Engineer: The target is an AsnC family transcriptional regulator from Pseudomonadota.

Target sequence: MSQLDETDRKIIAILRENGREPVKGIATKTGIARSTVRHRLERLETSGIIAGYQAVIQDPSSSKVGAVLLARLHHTPAYDLIEDLSALTEVRRCYSLSGEIDLIIEIEAANAEQLNSVRDRIANHAAVADITTSIILKKNLENGGATG

Starting minibinder sequence: GLEALIEAYLEDGSFSEDQLAEAQKKLVDLIKENFRRNGESVDKKHLQGKVAELTDDQIAFMLMFYLKAKAAGGSEGKSYQNDFERNARLIAQ

Computed backbone of the complex, before any changes:
Amino acid sequence: MSQLDETDRKIIAILRENGREPVKGIATKTGIARSTVRHRLERLETSGIIAGYQAVIQDPSSSKVGAVLLARLHHTPAYDLIEDLSALTEVRRCYSLSGEIDLIIEIEAANAEQLNSVRDRIANHAAVADITTSIILKKNLENGGATG
Amino acid sequence: GLEALIEAYLEDGSFSEDQLAEAQKKLVDLIKENFRRNGESVDKKHLQGKVAELTDDQIAFMLMFYLKAKAAGGSEGKSYQNDFERNARLIAQ
């Protein structure tokens, strides 16, 4: 199993600040030859250590409202439900949980009607036994990268 | 009334100034009634301040929960009512 060495960590740190930093810029900032930087990037990407790159989008023309759904299911796993959720752009995150709550689902929509419609669609899914809904009043902190 | 406020919100995507004031007042009243029904009270001025922090979309979402709870019977109506009550408490914190 390959471990991240100091060179890898420097490259990753630079890319965390600017995912489009060119190889030349990385080489200059690290003091490492361009060919070595290029080889390291290829390895980090093919190994999946760098899982991908995403644009961080802030669309000021759009109002958004969100909620968190806590779902209990009739049985787990419910692959049909997870597949259906993955097709909904309003579903931002979905985690399977241990304990009484089976899924936590973050939804976001352009307005309250769309949010209610998505909530109802999920609540009425055959796999869902019970759902509770909490409006997101404020997103206090988001660490760890792009939300999508 | 409340249905007219929601219809206006749906048409325009927001509340006018007068509609917003009316929607905020209605939500404050509904949350206070929720606390009263549970044998509790909430400071009106504090609650007004918290409701003033909500966006039009957030206010509309809460009011739509209330309308759905009143329109639906049985377990569906109870589900919307429970969601309204939970969110009323979170807002009032």

Analyst: Every structure and effect discussed here is predicted, and none comes from measurement.

Engineer: The first design is Met64Thr/Asp83Ser. The binder's Met64, in helix 4, rests against target Ala112 and Glu113, while Asp83, in helix 5, forms a salt bridge with Arg119 and hydrogen bonds to Thr133. What happens?

Analyst: The predicted effect is negative, so the start remains the working design. Thr64 only grazes target Asn116. Ser83 keeps the bond to the Thr133 backbone but loses the salt bridge, and binder Ser79 gains a bond to the target's Ile131 backbone. Either mutation could be responsible.

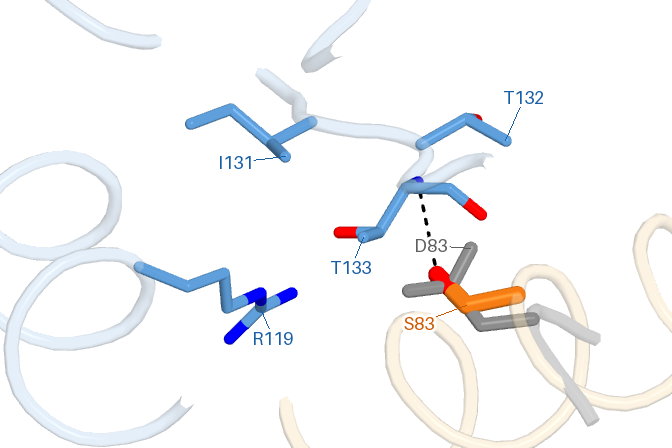
Asp83Ser near target Arg119 and Thr133, with the old side chain gray, the new one orange and target residues blue. These views use one predicted model apiece and draw its polar contacts as dashes; a bond that most other predictions lack is treated as absent in the text.

Engineer: What about Phe65Tyr in helix 4, where the phenylalanine lies against target Thr133?

Analyst: It scores about level with the working design, and Phe65 stays. The tyrosine hydrogen bonds to target Arg119 and Thr133, while binder Phe61 loses contact with Ala112. The new bonds may only repay the cost of taking the hydroxyl out of water.

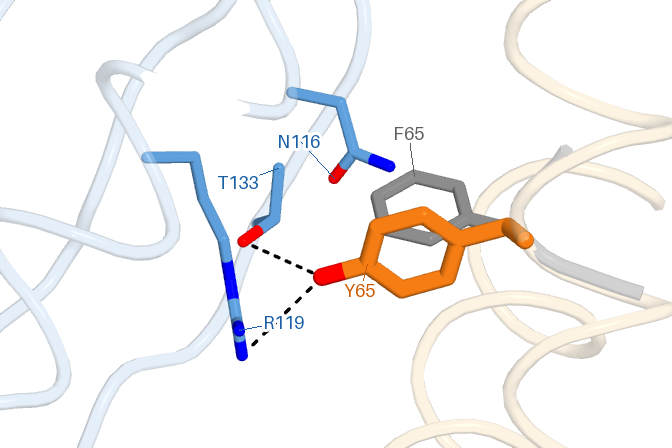
Phe65Tyr beside target Asn116, Arg119 and Thr133.

Engineer: In the same helix, Ala60 just brushes target Ala112. How does Ala60Thr do?

Analyst: The predicted effect is neutral, so it is not kept. Thr60 makes fuller contact with Ala112, and binder Met62 replaces Gln58 against target Ile135. The added contact seems to count for little.

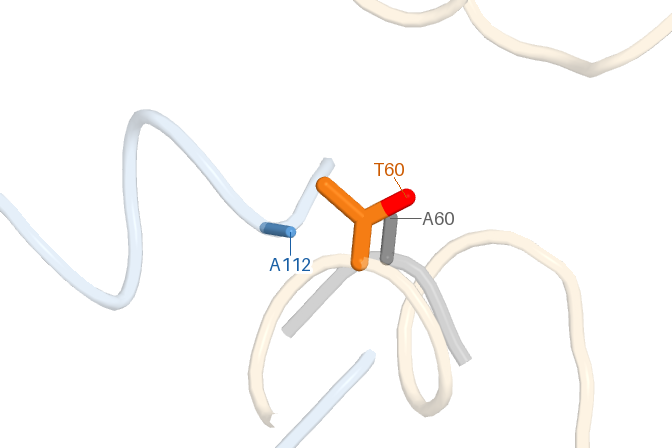
Ala60Thr next to target Ala112.

Engineer: Phe61Leu replaces a helix 4 ring that touches target Ala112, Leu115, Asn116, Thr133 and Ile135. What is the result?

Analyst: It scores above the working design and takes its place. Leu61 keeps Ala112, Leu115 and Ile135, the nonpolar members of that group. Binder Met62 and Phe65 now reach Ile135, while Gln58 leaves it. A smaller side chain probably lets the helix settle more comfortably on this patch.

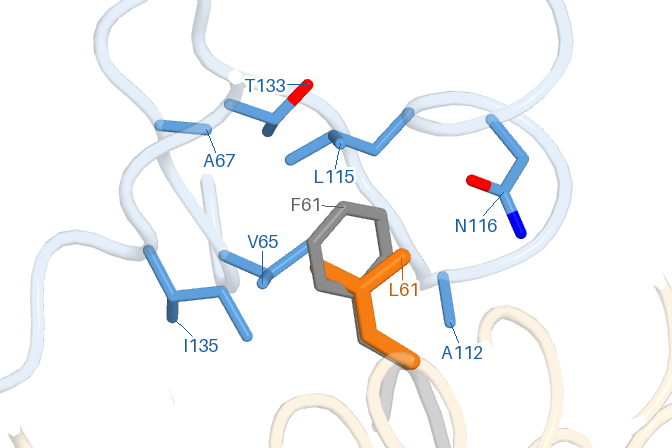
Phe61Leu among target residues including Ala112, Leu115 and Ile135.

Engineer: Next is Leu61Val/Ile91Leu. Leu61 occupies that nonpolar patch, and Ile91, in helix 5, leans on target Leu137.

Analyst: There is no real change, and neither mutation is carried forward. Val61 still meets target Ala112, Leu115 and Ile135, and Leu91 still meets Leu137. Both sites appear to accept a similar aliphatic side chain, although opposing effects could be cancelling.

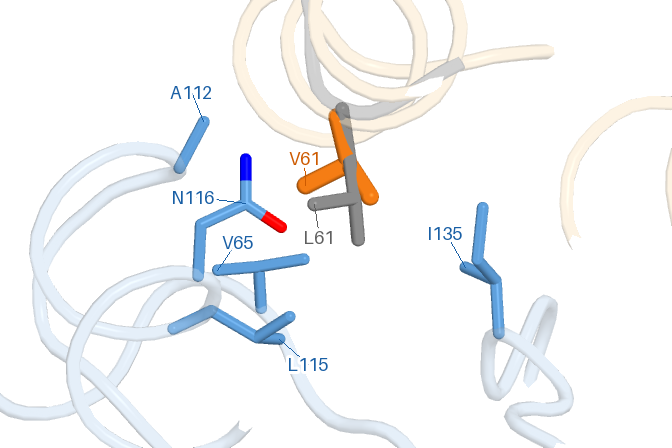
Leu61Val with target Ala112, Leu115 and Ile135.

Engineer: The binder's Phe65 now touches target Thr133 and Ile135. What does Phe65Leu do?

Analyst: This design scores below the working design, which keeps Phe65. Leucine loses Thr133 and hardly reaches Ile135, and binder Arg86 loses a hydrogen bond to target Ser134. Since tyrosine is tolerated, the position likely needs the reach and broad face of an aromatic ring.

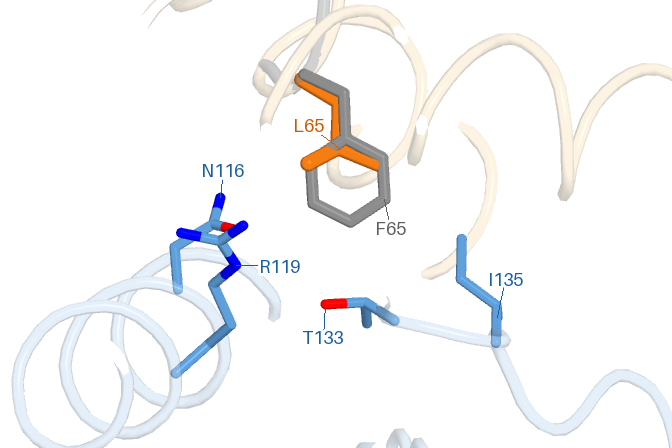
Phe65Leu near target Thr133 and Ile135.

Engineer: And Leu61Glu, where the leucine sits against target Ala112, Leu115 and Ile135?

Analyst: It comes out about even, so Leu61 stays. Glutamate holds the same contacts, presumably through its methylene groups, and adds a hydrogen bond to target Asn116 that may offset the cost of partly burying a charge. Avoiding the bulk of a ring seems to matter more here than being strictly nonpolar.

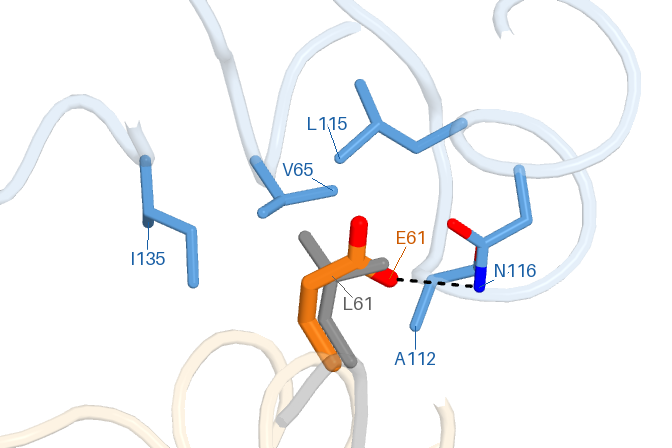
Leu61Glu among target Ala112, Leu115, Asn116 and Ile135.

Engineer: Consider Phe65Leu/Asn87Leu. Phe65 contacts target Thr133 and Ile135, and Asn87, in helix 5, hydrogen bonds to the backbone of both.

Analyst: The predicted effect is strongly negative, and the pair is dropped. The binder cannot be placed reliably on the target, so there are no new contacts to describe. Phe65Leu is already unfavorable alone, and removing the asparagine's bonds plausibly deepens the loss.

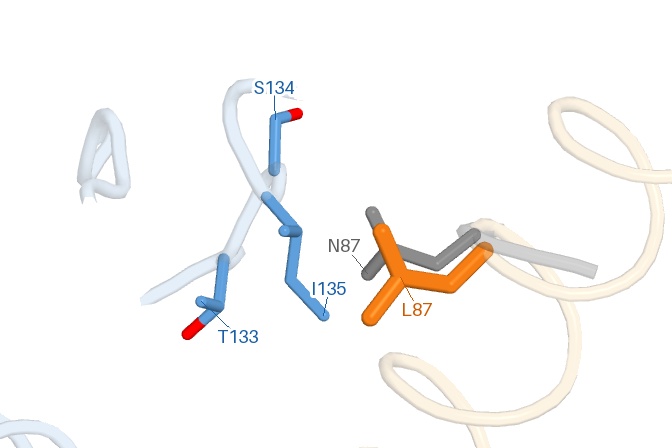
Asn87Leu, from the paired mutations, with target Thr133, Ser134 and Ile135.

Engineer: How does Asn87Leu fare alone, replacing the amide that bonds to that stretch of target backbone?

Analyst: It scores far below the working design, so Asn87 is retained. Leu87 touches target Ser134 and Ile135, but its side chain cannot hydrogen bond. Binder Met62 and Phe65 also lose Ile135, and Ile91 loses Leu137. An amide can both donate to and accept from an exposed strand backbone, which probably holds the surrounding interface in register.

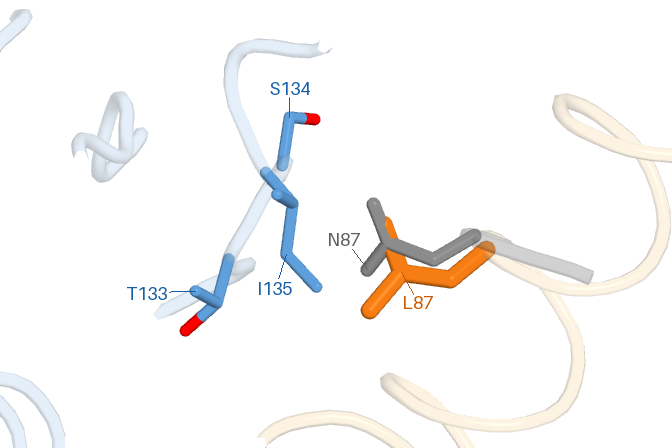
Asn87Leu alone beside target Thr133, Ser134 and Ile135.

Engineer: Then comes Asp57Phe/Asp83Glu. Asp57, in helix 4, contacts target Val65, and Asp83 bonds to target Arg119 and Thr133.

Analyst: A large negative effect is predicted, and the working design stands. The modelled complex is too uncertain for contacts to explain why. The ring might crowd the target, or the longer acid might overshoot Thr133, but this design cannot separate them.

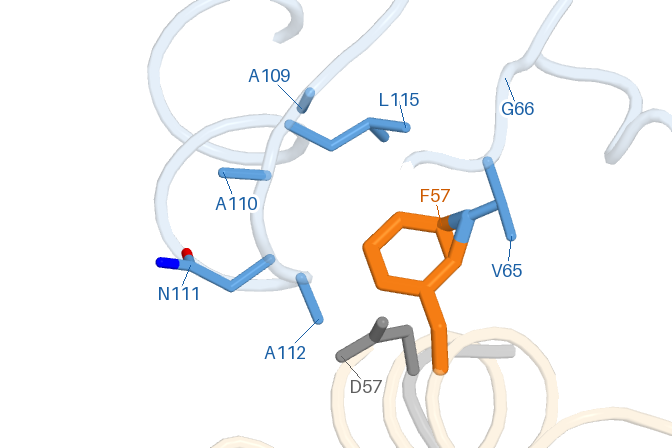
Asp57Phe with nearby target residues including Val65, Ala110 and Leu115.

Engineer: Leu54 lies in a binder loop and only skims target Leu137. What comes of Leu54Thr?

Analyst: The predicted effect is neutral, and Leu54 remains. Thr54 has no lasting contact with the target, while binder Gln58 comes to rest against Leu137. This loop position looks peripheral.

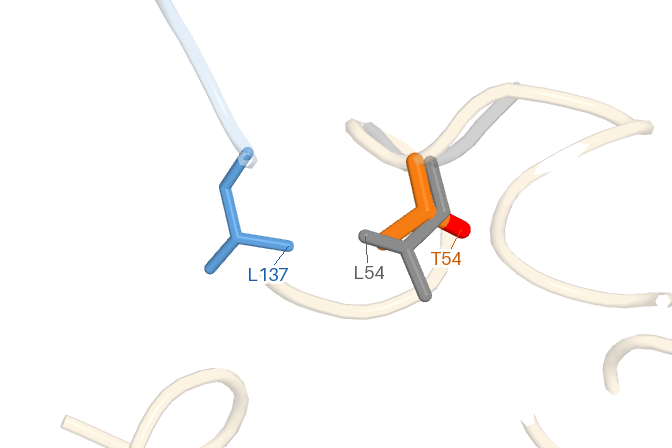
Leu54Thr near target Leu137.

Engineer: What about Asp83Ser by itself? The aspartate pairs with target Arg119 and bonds to the backbone and side chain of Thr133.

Analyst: It scores on a par with the working design and is not adopted. Ser83 still touches Thr133 and bonds to its backbone. Elsewhere, binder Glu76 picks up the salt bridge to Arg119, Ser79 bonds to the target's Ile131 backbone, and Arg86 meets target Leu70, all of which may compensate. That points to Met64Thr as the likelier problem in the first design, though that design also has Phe61.

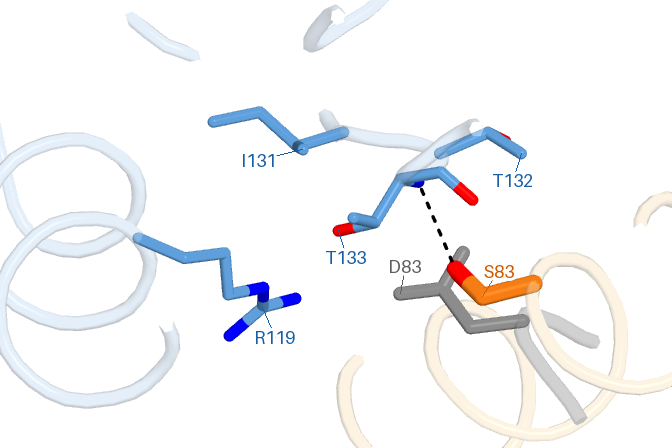
Asp83Ser alone with target Arg119, Ile131, Thr132 and Thr133.

Engineer: Arg86, in helix 5, lies against target Thr132 and hydrogen bonds to Ser134. How does Arg86His compare?

Analyst: The predicted effect is positive, and His86 joins Leu61 in the working design. Histidine preserves those interactions and also nestles against Ser134, while binder Asn82 gains a hydrogen bond to Thr132. A compact ring may fit this strand more closely than a long, flexible arginine.

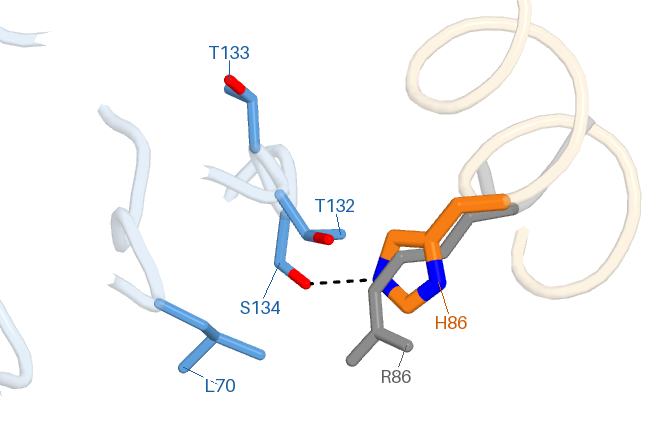
Arg86His beside target Thr132, Thr133 and Ser134.

Engineer: And Ile91Ser, at the binder position that leans on target Leu137?

Analyst: It makes no appreciable difference, so Ile91 stays. Serine makes no consistent contact with the target, which suggests that this position's contact with Leu137 contributes little.

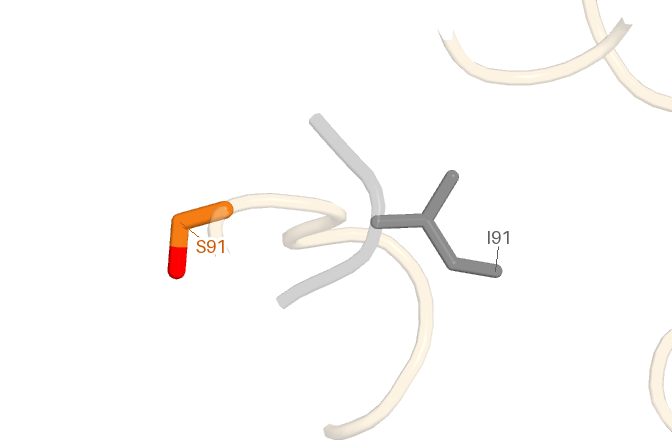
Ile91Ser, with the old binder laid onto the new pose and no target residue close enough to draw.

Engineer: Next is Gly13Tyr/Met64Ile. Gly13, in a binder loop, has no stable target contact, and Met64 rests against target Ala112 and Glu113.

Analyst: Together they score above the working design, and both are carried forward. Tyr13 lies against target Asn111 and Glu113 and hydrogen bonds to the latter. Ile64 keeps Ala112 and trades Glu113 for Asn116. Binder Tyr80 gains a bond to Asn116, although Glu76 comes near the like-charged target Asp120. Wider coverage of the target helix may explain the gain, but neither mutation can be credited alone.

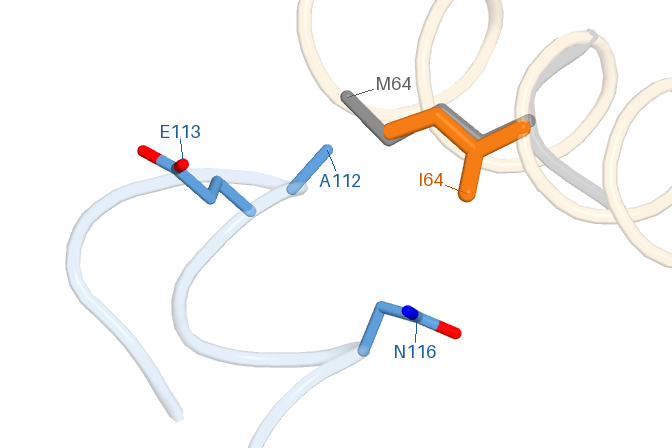
Met64Ile with target Ala112, Glu113 and Asn116.

Engineer: In the working design, Lys68 of helix 4 touches target Asn116. What follows from Lys68Asn?

Analyst: The outcome is essentially unchanged, and Lys68 is kept. The shorter Asn68 only grazes Asn116, while binder Leu61 gains contact with it, perhaps making up the difference.

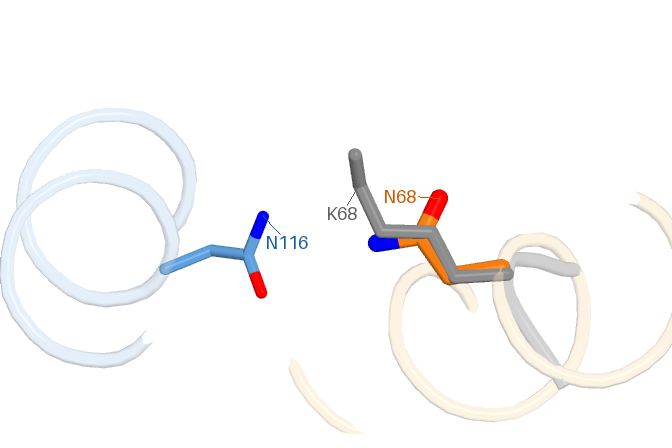
Lys68Asn next to target Asn116.

Engineer: What of Leu10Lys/Lys68Asn? Leu10, in helix 1, contacts target Glu113, and Lys68 again starts against Asn116.

Analyst: The predicted effect is neutral, so neither is adopted. Lys10 keeps the Glu113 contact and adds a salt bridge to it, while Asn68 and Leu61 behave as in the previous design. An exposed ion pair may gain little because water already solvates both charges well.

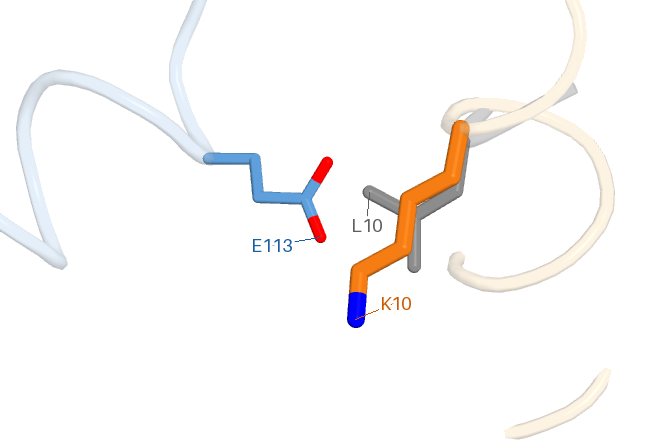
Leu10Lys beside target Glu113.

Engineer: Which design is best overall?

Analyst: The one carrying Gly13Tyr/Phe61Leu/Met64Ile/Arg86His. It scores far above the start, and its interface is predicted with confidence.

Final sequence: GLEALIEAYLEDYSFSEDQLAEAQKKLVDLIKENFRRNGESVDKKHLQGKVAELTDDQIALMLIFYLKAKAAGGSEGKSYQNDFEHNARLIAQ

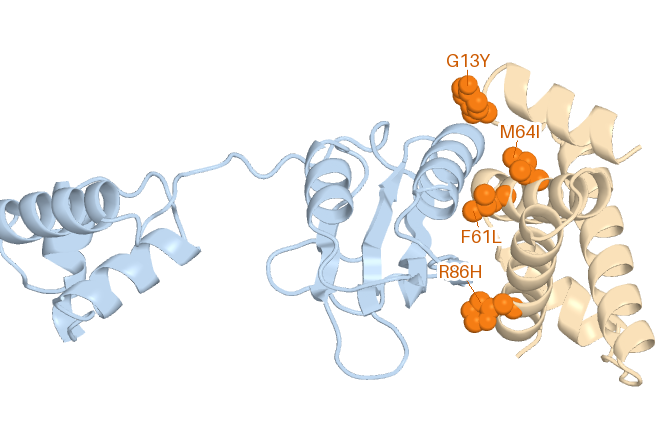
The whole final complex, with the target pale blue, the binder pale orange and the side chains that differ from the start as orange spheres.

Engineer: So what does this target want from a binder?

Analyst: The predictions favor hydrogen bonding along the target strand from Thr132 to Ile135. Binder Asn87 is the clearest requirement, and histidine is preferred to arginine at 86. Position 83 accepts aspartate or serine, both of which bond to the Thr133 backbone.

They also favor a moderately sized side chain such as leucine at binder position 61, facing target Ala112, Leu115 and Ile135, and an aromatic ring at 65. Binder Tyr13 and Ile64 are favored as a pair, covering the target around Asn111 to Asn116. The mutations tried at 10, 54, 60, 68 and 91 change little, even when they add a contact.

The predictions argue against leucine at 87 or 65, phenylalanine at 61, the Asp57Phe/Asp83Glu combination and, less certainly, threonine at 64.